The target is a bacterial carrier domain-containing protein, and the sequence used here may be just one domain of it.

Target sequence: MSVQGVSEIFGRVLRVRDVRAESDFFTLGGDSLLATRVLSAVARDYGVELSFDDFAAAPTPAALAERIASRR

The site spans a helix and adjoining loop from Gly11 to Arg17, loop residue Gly29, and a helical surface made of Leu34, Thr36, Arg37, Ser40, Ala41 and Arg44. The binder is an antibody Fv, numbered sequentially along each chain.

Starting design: VH: EVQLVQSGAEVKKPGSSVKVSCKASGGSFSDYAISWVRQAPGQGLEWMGVIDRLFDLTDYAQKFQGRVTITADESTSTAYMELSSLRSEDTAVYYCARALDPDEITLLAYWGQGTLVTVSS VL: NFMLTQPHSVSESPGKTVTISCTRSSGSISVYWVQWYQQRPGSAPTTVIYRDDERPSGVPDRFSGSIDSSSNSASLTISGLKTEDEADYYCQSTEVSSPDAVFGGGTKLTVL

Folding the sequences together gives this model.
Amino acid sequence: MSVQGVSEIFGRVLRVRDVRAESDFFTLGGDSLLATRVLSAVARDYGVELSFDDFAAAPTPAALAERIASRR
Amino acid sequence: EVQLVQSGAEVKKPGSSVKVSCKASGGSFSDYAISWVRQAPGQGLEWMGVIDRLFDLTDYAQKFQGRVTITADESTSTAYMELSSLRSEDTAVYYCARALDPDEITLLAYWGQGTLVTVSS
Amino acid sequence: NFMLTQPHSVSESPGKTVTISCTRSSGSISVYWVQWYQQRPGSAPTTVIYRDDERPSGVPDRFSGSIDSSSNSASLTISGLKTEDEADYYCQSTEVSSPDAVFGGGTKLTVL
């Protein structure tokens, strides 16, 4: 499970470059609707369905990648 | 090879409506956003709105709010744009465009051939 | 909301290099991706650059894109200019709060 893969998902959804492992999705301008796109991409790419509460507790690529790995 | 084929040119009277179709082939239809962009003669590209069935999103440029309706029929892989209360300044070529991937909906990677709509009395 | 400003026209001779600018009125150009579209007369647009500097398959490597944070602008550079490059070119960007695809006004490239 790649932190870089999650960072790339963040970048595509937020339409921004240079997302780092510790970049906070909401600080970068994300909201709950855009978070839904991240969760959809995670389900598509990694086969893991996470809730918004899961995302809100882990809103960085590093933290979300750990959450994904624990659910696989 | 993704292809978008649009309906043919139309001539309309002021006050009427037009509905332009955009049939997609060569890829999954419902996973990708479809945007509509128009271009008046001698003018630039103007974004009208988007439909993204994956996320149940339909959104329109403020200029067209209330006059434009964008829909999709997944069974025929066809998107539609309907513009009502037509005026002469609505004379333009209307394009559909599909996003590159499901996550980045403003990157318009594939374009239809365009549909000329002429509004005249 | 923001605007993207392009020169109305540019011209250059075959074999030379031309650069088309795209200046963002508010917000930082260096934060959000920039796309470039080519439109030949009578034809639909096609994408020549996405995500600032990436080329779709089939686009020659003489097309390149760049970002200049100090002028808040993006640039499309076409080297080894060919007569077939004569077209209108549009930059496009966005912001996180809206699904709108904001286009620049377009630049007519003439190859003399």

Every structure and binding effect here comes from computation rather than experiment. Each candidate is built on the best design so far, called the working design, and compared with it.

## Candidate 1: CDR-L1

Q: What does light-chain Ser30Gly do?

A: It scores level with the working design and is not kept. Both residues hydrogen-bond to target Arg17 through the backbone, so the serine side chain appears dispensable.

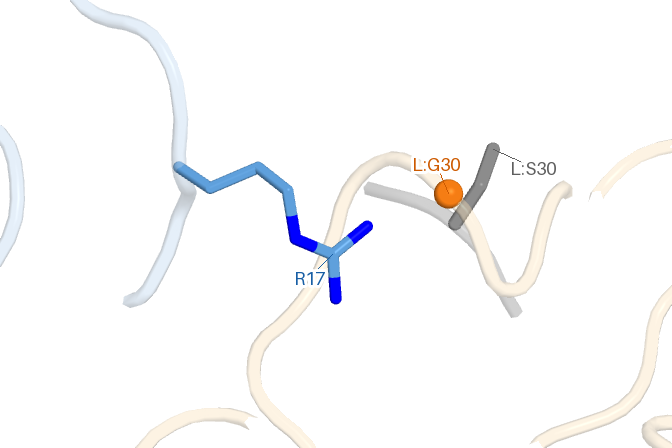
Light-chain Ser30Gly beside target Arg17, with the old side chain gray, the new residue orange and the target blue. The close-ups each come from a single predicted structure, whose polar contacts are dashed; some don't hold up in repeat predictions, and the text doesn't count them.

## Candidate 2: Two tryptophans

Q: How do heavy-chain Thr106Trp and light-chain Thr94Trp fare?

A: The pair is expected to hurt. Both tryptophans rest against target Arg15, as the threonines do, and heavy-chain Trp106 adds a hydrogen bond to the target Val13 backbone. Contacts with target Arg12 also appear, but the light chain loses packing against target Leu14 and Val16 and a hydrogen bond to Arg15. The large rings may displace their neighbors.

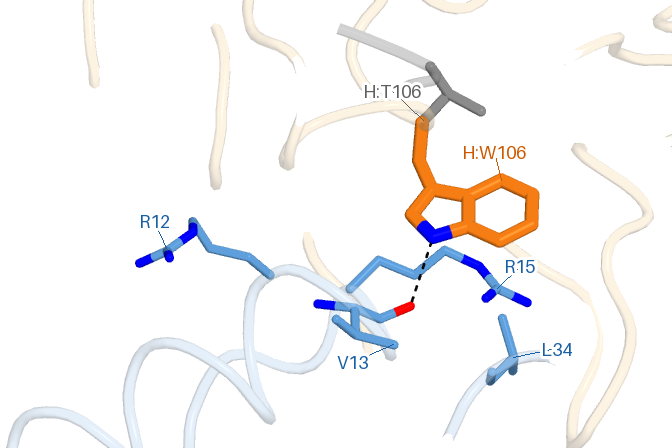
Heavy-chain Thr106Trp with target Arg12, Val13, Arg15 and Leu34.

## Candidate 3: Moving charges

Q: What about heavy-chain Phe55Glu, Glu104Gln and Thr106Glu?

A: This candidate scores far below the working design. The original residues lie against target Thr36, Arg37 and Ser40 (Phe55), Arg12 (Glu104) and Arg15 (Thr106). The variant cannot be placed reliably, so its contacts are unknown.

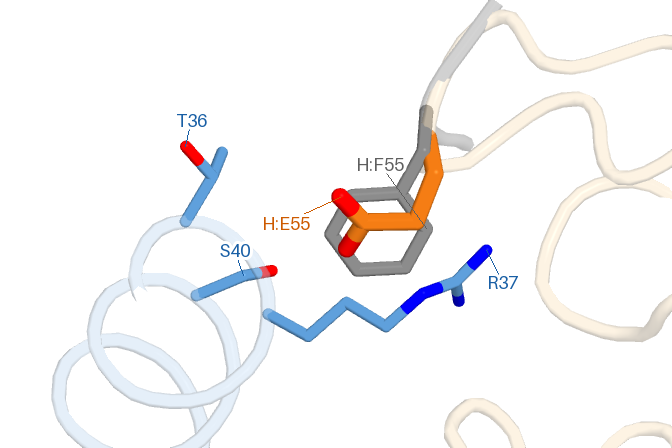
Heavy-chain Phe55Glu, laid onto the earlier pose, with target Thr36, Arg37 and Ser40.

## Candidate 4: CDR-L2

Q: What happens with light-chain Arg51Phe and Asp52Trp?

A: The result is expected to be a weaker binder. Originally, light-chain Arg51 grazes target Arg12 and Asp52 forms a salt bridge with target Arg17. The new pose is uncertain, but tryptophan cannot supply that negative charge, which plausibly contributes.

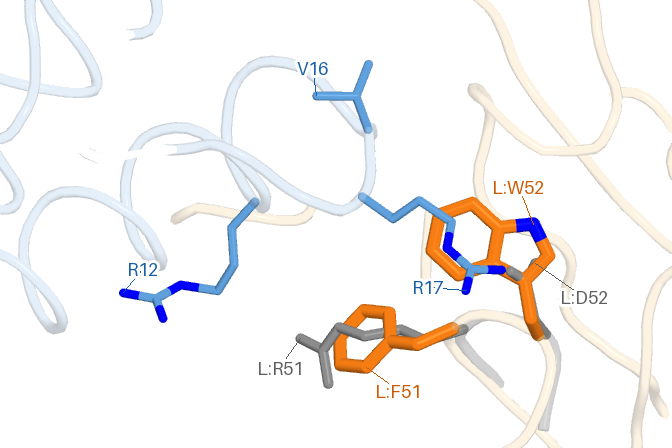
Light-chain Arg51Phe and Asp52Trp with target Arg12, Val16 and Arg17.

## Candidate 5: A framework aromatic

Q: How does light-chain Trp33Tyr compare?

A: It scores about the same, so tryptophan stays. Tyrosine preserves the backbone pairing with target Arg15 and the packing along Arg15 to Arg17. It adds a hydrogen bond to the target Val16 backbone, and light-chain Arg51 settles against target Arg12, without evident benefit.

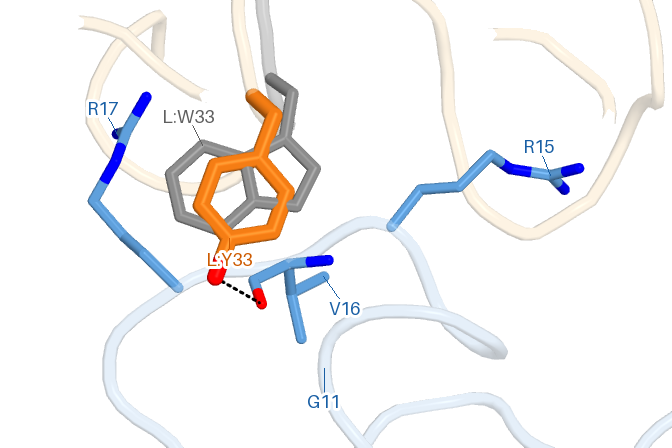
Light-chain Trp33Tyr with target Gly11, Arg15, Val16 and Arg17.

## Candidate 6: Acid to amide

Q: What does heavy-chain Glu104Gln do alone?

A: It is expected to hurt badly. The glutamate lies against target Arg12, while the variant has no dependable pose. Glutamine is similar in size but neutral, suggesting that negative charge matters beside these arginines. This substitution could be enough to explain candidate 3.

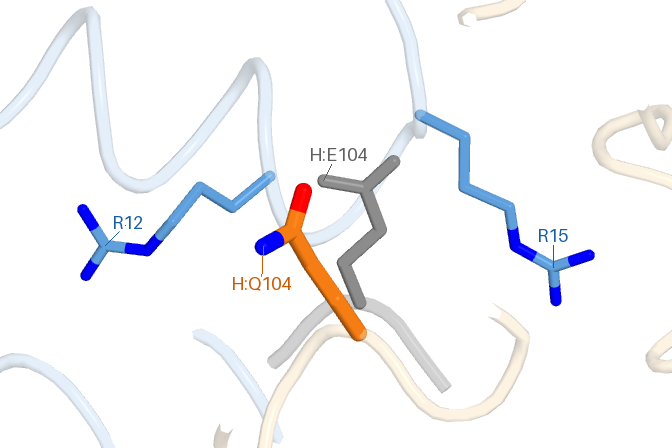
Heavy-chain Glu104Gln with target Arg12 and Arg15.

## Candidate 7: Two glutamines

Q: And heavy-chain Glu104Gln with light-chain Tyr32Gln?

A: The pair scores far below the working design. Light-chain Tyr32 ordinarily touches target Val16 and makes a backbone hydrogen bond to Arg17, but the new contacts cannot be established. With the heavy-chain charge near target Arg12 gone again, the tyrosine's own importance remains unclear.

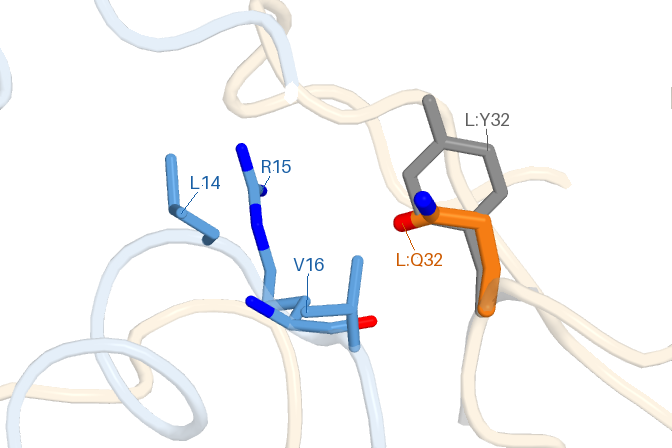
Light-chain Tyr32Gln with target Leu14, Arg15 and Val16.

## Candidate 8: Charge and bulk

Q: What follows from heavy-chain Asp103Arg and Ile105Trp plus light-chain Asp52Tyr?

A: A much weaker binder is expected. Beforehand, heavy-chain Asp103 forms salt bridges with target Arg12 and Arg44, heavy-chain Ile105 touches target Arg37, and light-chain Asp52 pairs with target Arg17. No trustworthy pose emerges, but removing both acids and adding an arginine probably clashes with the site's positive charge.

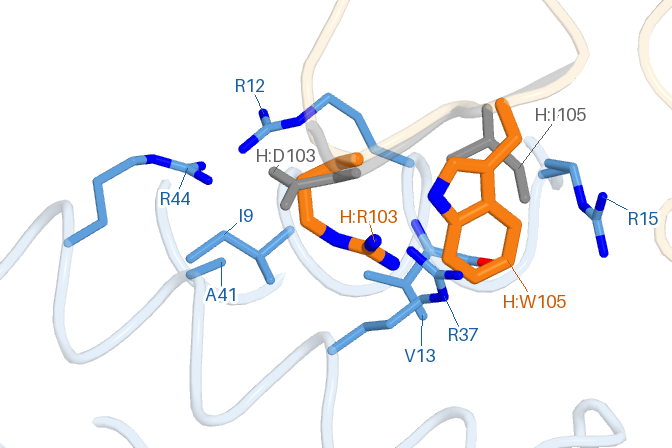
Heavy-chain Asp103Arg and Ile105Trp, laid onto the earlier pose, with target residues including Arg12, Arg37 and Arg44.

## Candidate 9: CDR-L1 and CDR-L3

Q: How do light-chain Tyr32Asp and Val96Leu fare?

A: They score far below the working design, and the binding geometry is uncertain. Aspartate removes the ring that meets target Val16, while leucine enlarges a residue fitted against target Leu14 and Gly29. Lost packing or crowding could be responsible.

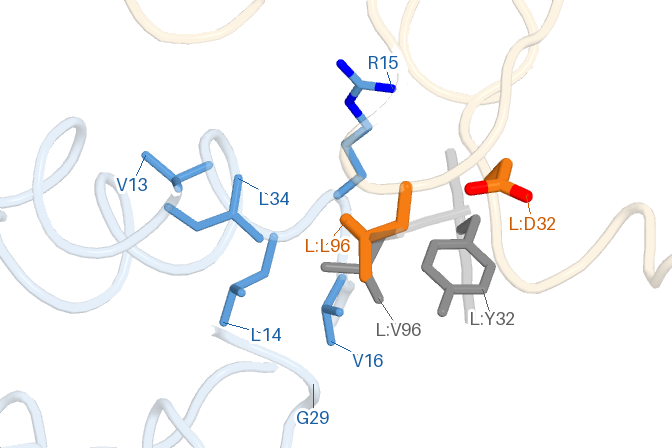
Light-chain Tyr32Asp and Val96Leu with target residues including Leu14, Val16 and Gly29.

## Candidate 10: A light-chain trio

Q: What do light-chain Ser30Gly, Trp33Tyr and Val96Thr do together?

A: They are expected to help, and all three enter the working design. Thr96 keeps valine's branched shape and contacts while adding a hydrogen bond to the target Leu14 backbone. Tyr33 again bonds to the target Val16 backbone, and Gly30 only brushes target Arg17. Since the other two are neutral alone, threonine is a likely contributor, though the gain may need the combination.

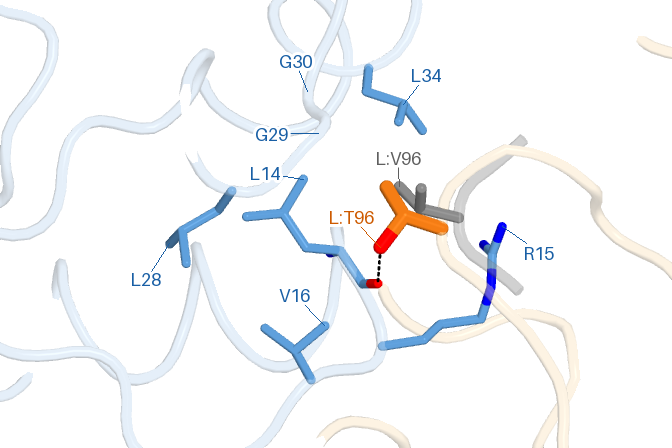
Light-chain Val96Thr with target residues including Leu14, Arg15 and Gly29.

## Candidate 11: Serine and arginine

Q: What about heavy-chain Asp103Ser with light-chain Tyr33Arg?

A: This scores below the working design. Light-chain Arg33 retains the tyrosine's contacts, but heavy-chain Ser103 loses the salt bridges to target Arg12 and Arg44 and hardly reaches either. That loss is the likelier cause, though added positive charge may contribute.

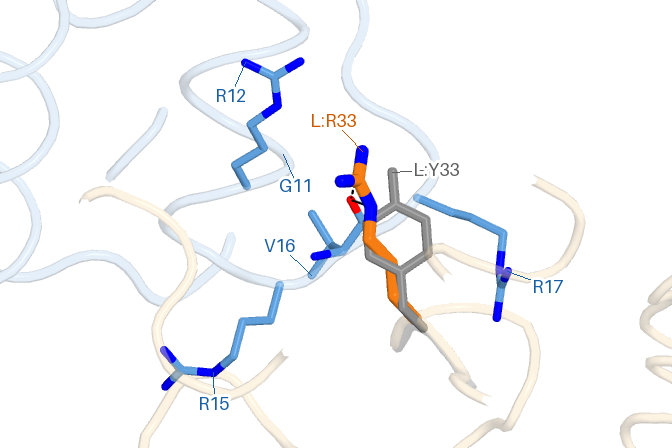
Light-chain Tyr33Arg with target residues including Arg15, Val16 and Arg17.

## Candidate 12: A ring in CDR-H3

Q: What does heavy-chain Ile105Phe change?

A: It makes little predicted difference and is set aside. Phenylalanine meets target Arg37 as isoleucine does. Neighbors gain contacts with target Arg12, Arg37 and Arg44, while some packing against Arg15 and Gly29 disappears, perhaps an even trade.

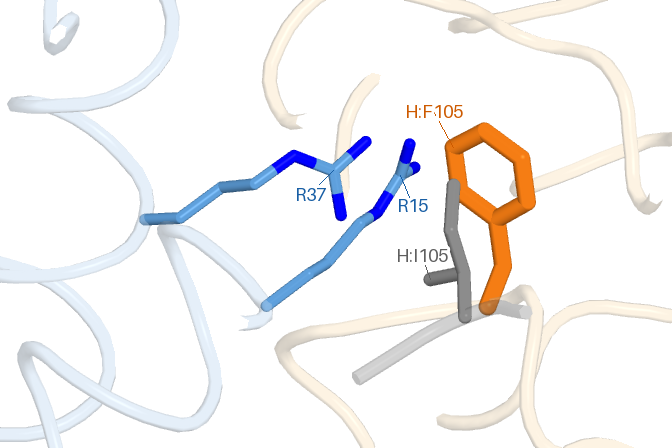
Heavy-chain Ile105Phe with target Arg15 and Arg37.

## Candidate 13: Shorter side chains

Q: How do heavy-chain Leu107Val and light-chain Glu95Asp compare?

A: They roughly tie with the working design, which stays unchanged. Heavy-chain position 107 has no lasting target contact either way, and light-chain Asp95 preserves the backbone hydrogen bond to target Arg15.

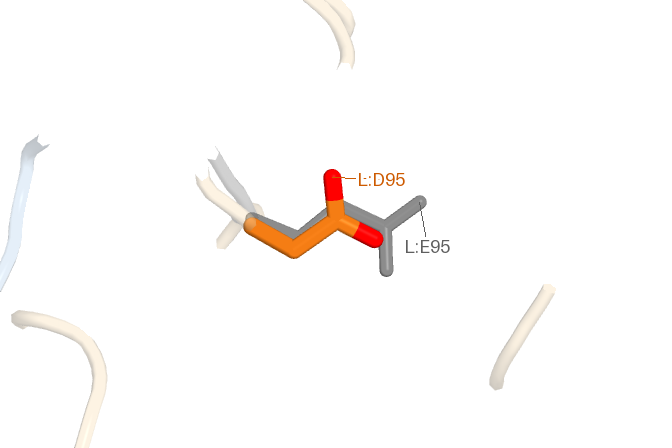
Light-chain Glu95Asp, with no target residue close enough to draw.

## Candidate 14: Two methyl groups

Q: What happens with heavy-chain Ala109Gly and light-chain Thr94Ser?

A: The pair scores above the working design and is carried forward. Heavy-chain position 109 makes no consistent target contact before or after, and light-chain Ser94 only skims target Arg15, where threonine packs. These contacts do not explain the gain.

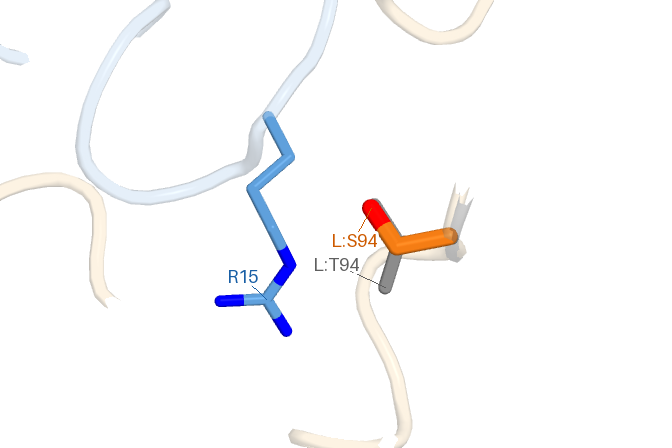
Light-chain Thr94Ser beside target Arg15.

## Candidate 15: An added hydroxyl

Q: What does heavy-chain Ala99Ser do?

A: It is expected to neither help nor hurt, so alanine stays. Neither residue engages the target consistently.

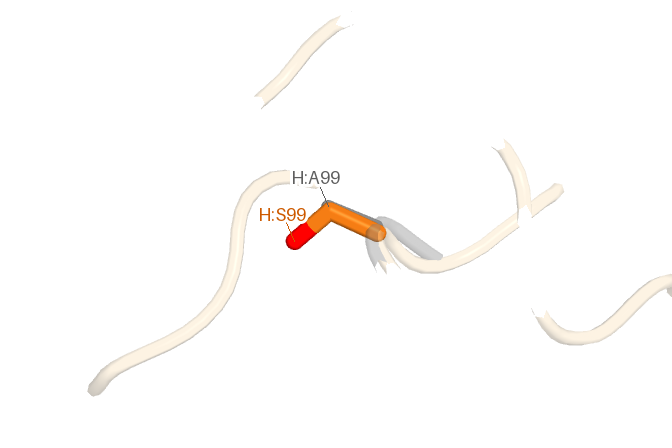
Heavy-chain Ala99Ser, with no target residue near enough to show.

## Candidate 16: Leucine to valine

Q: How does heavy-chain Leu107Val fare alone?

A: This candidate is expected to be a stronger binder and becomes the working design. Position 107 still lacks steady target contact, but its neighbors shift. Heavy-chain Asp103 gains packing against target Val13 and Glu104 against target Arg15, while Asp101 trades its salt bridge with target Arg12 for packing. Heavy-chain Ile105 and light-chain Val31 stop packing against target Arg37 and Val16, respectively.

Valine may reshape the loop indirectly. The tie in candidate 13 suggests that its effect depends on the accompanying substitutions.

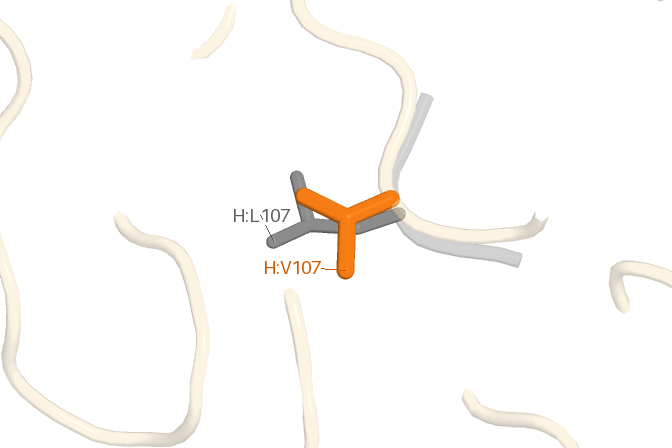
Heavy-chain Leu107Val, with no target residue within drawing range.

## What this target wants

Candidate 16 is the best design overall, scoring far above the start with a confidently predicted interface. It carries heavy-chain Leu107Val and Ala109Gly, and light-chain Ser30Gly, Trp33Tyr, Thr94Ser and Val96Thr.

Final design: VH: EVQLVQSGAEVKKPGSSVKVSCKASGGSFSDYAISWVRQAPGQGLEWMGVIDRLFDLTDYAQKFQGRVTITADESTSTAYMELSSLRSEDTAVYYCARALDPDEITVLGYWGQGTLVTVSS VL: NFMLTQPHSVSESPGKTVTISCTRSSGSIGVYYVQWYQQRPGSAPTTVIYRDDERPSGVPDRFSGSIDSSSNSASLTISGLKTEDEADYYCQSSETSSPDAVFGGGTKLTVL

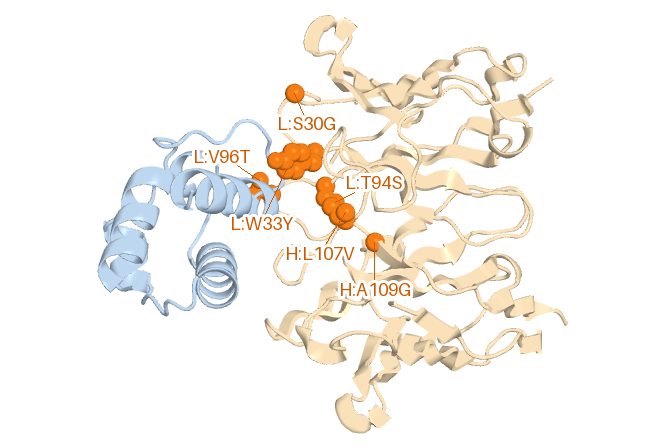
The final complex, with the target pale blue, the binder pale orange and side chains that differ from the start as orange spheres.

The predictions favor acids placed against the target's arginines: heavy-chain Asp52 at Arg37, Asp103 at Arg12 and Arg44, and Glu104 at Arg15, plus light-chain Asp52 at Arg17. Only Glu104 is tested in isolation. Aromatic heavy-chain Phe55 covers the helix around target Arg37.

Along the target loop from Leu14 to Arg17, they favor backbone hydrogen bonds, supported by aromatics at light-chain positions 32 and 33 and a compact, polar threonine at 96. Smaller residues also suit heavy-chain position 107 in the final context, and heavy-chain 109 and light-chain 94 as a pair.

The predictions argue against neutralizing the interface acids or adding positive charge nearby. Paired tryptophans beside target Arg15 are also disfavored, and extra acids are no general remedy, since the combinations that put them in place of contacting aromatics score poorly.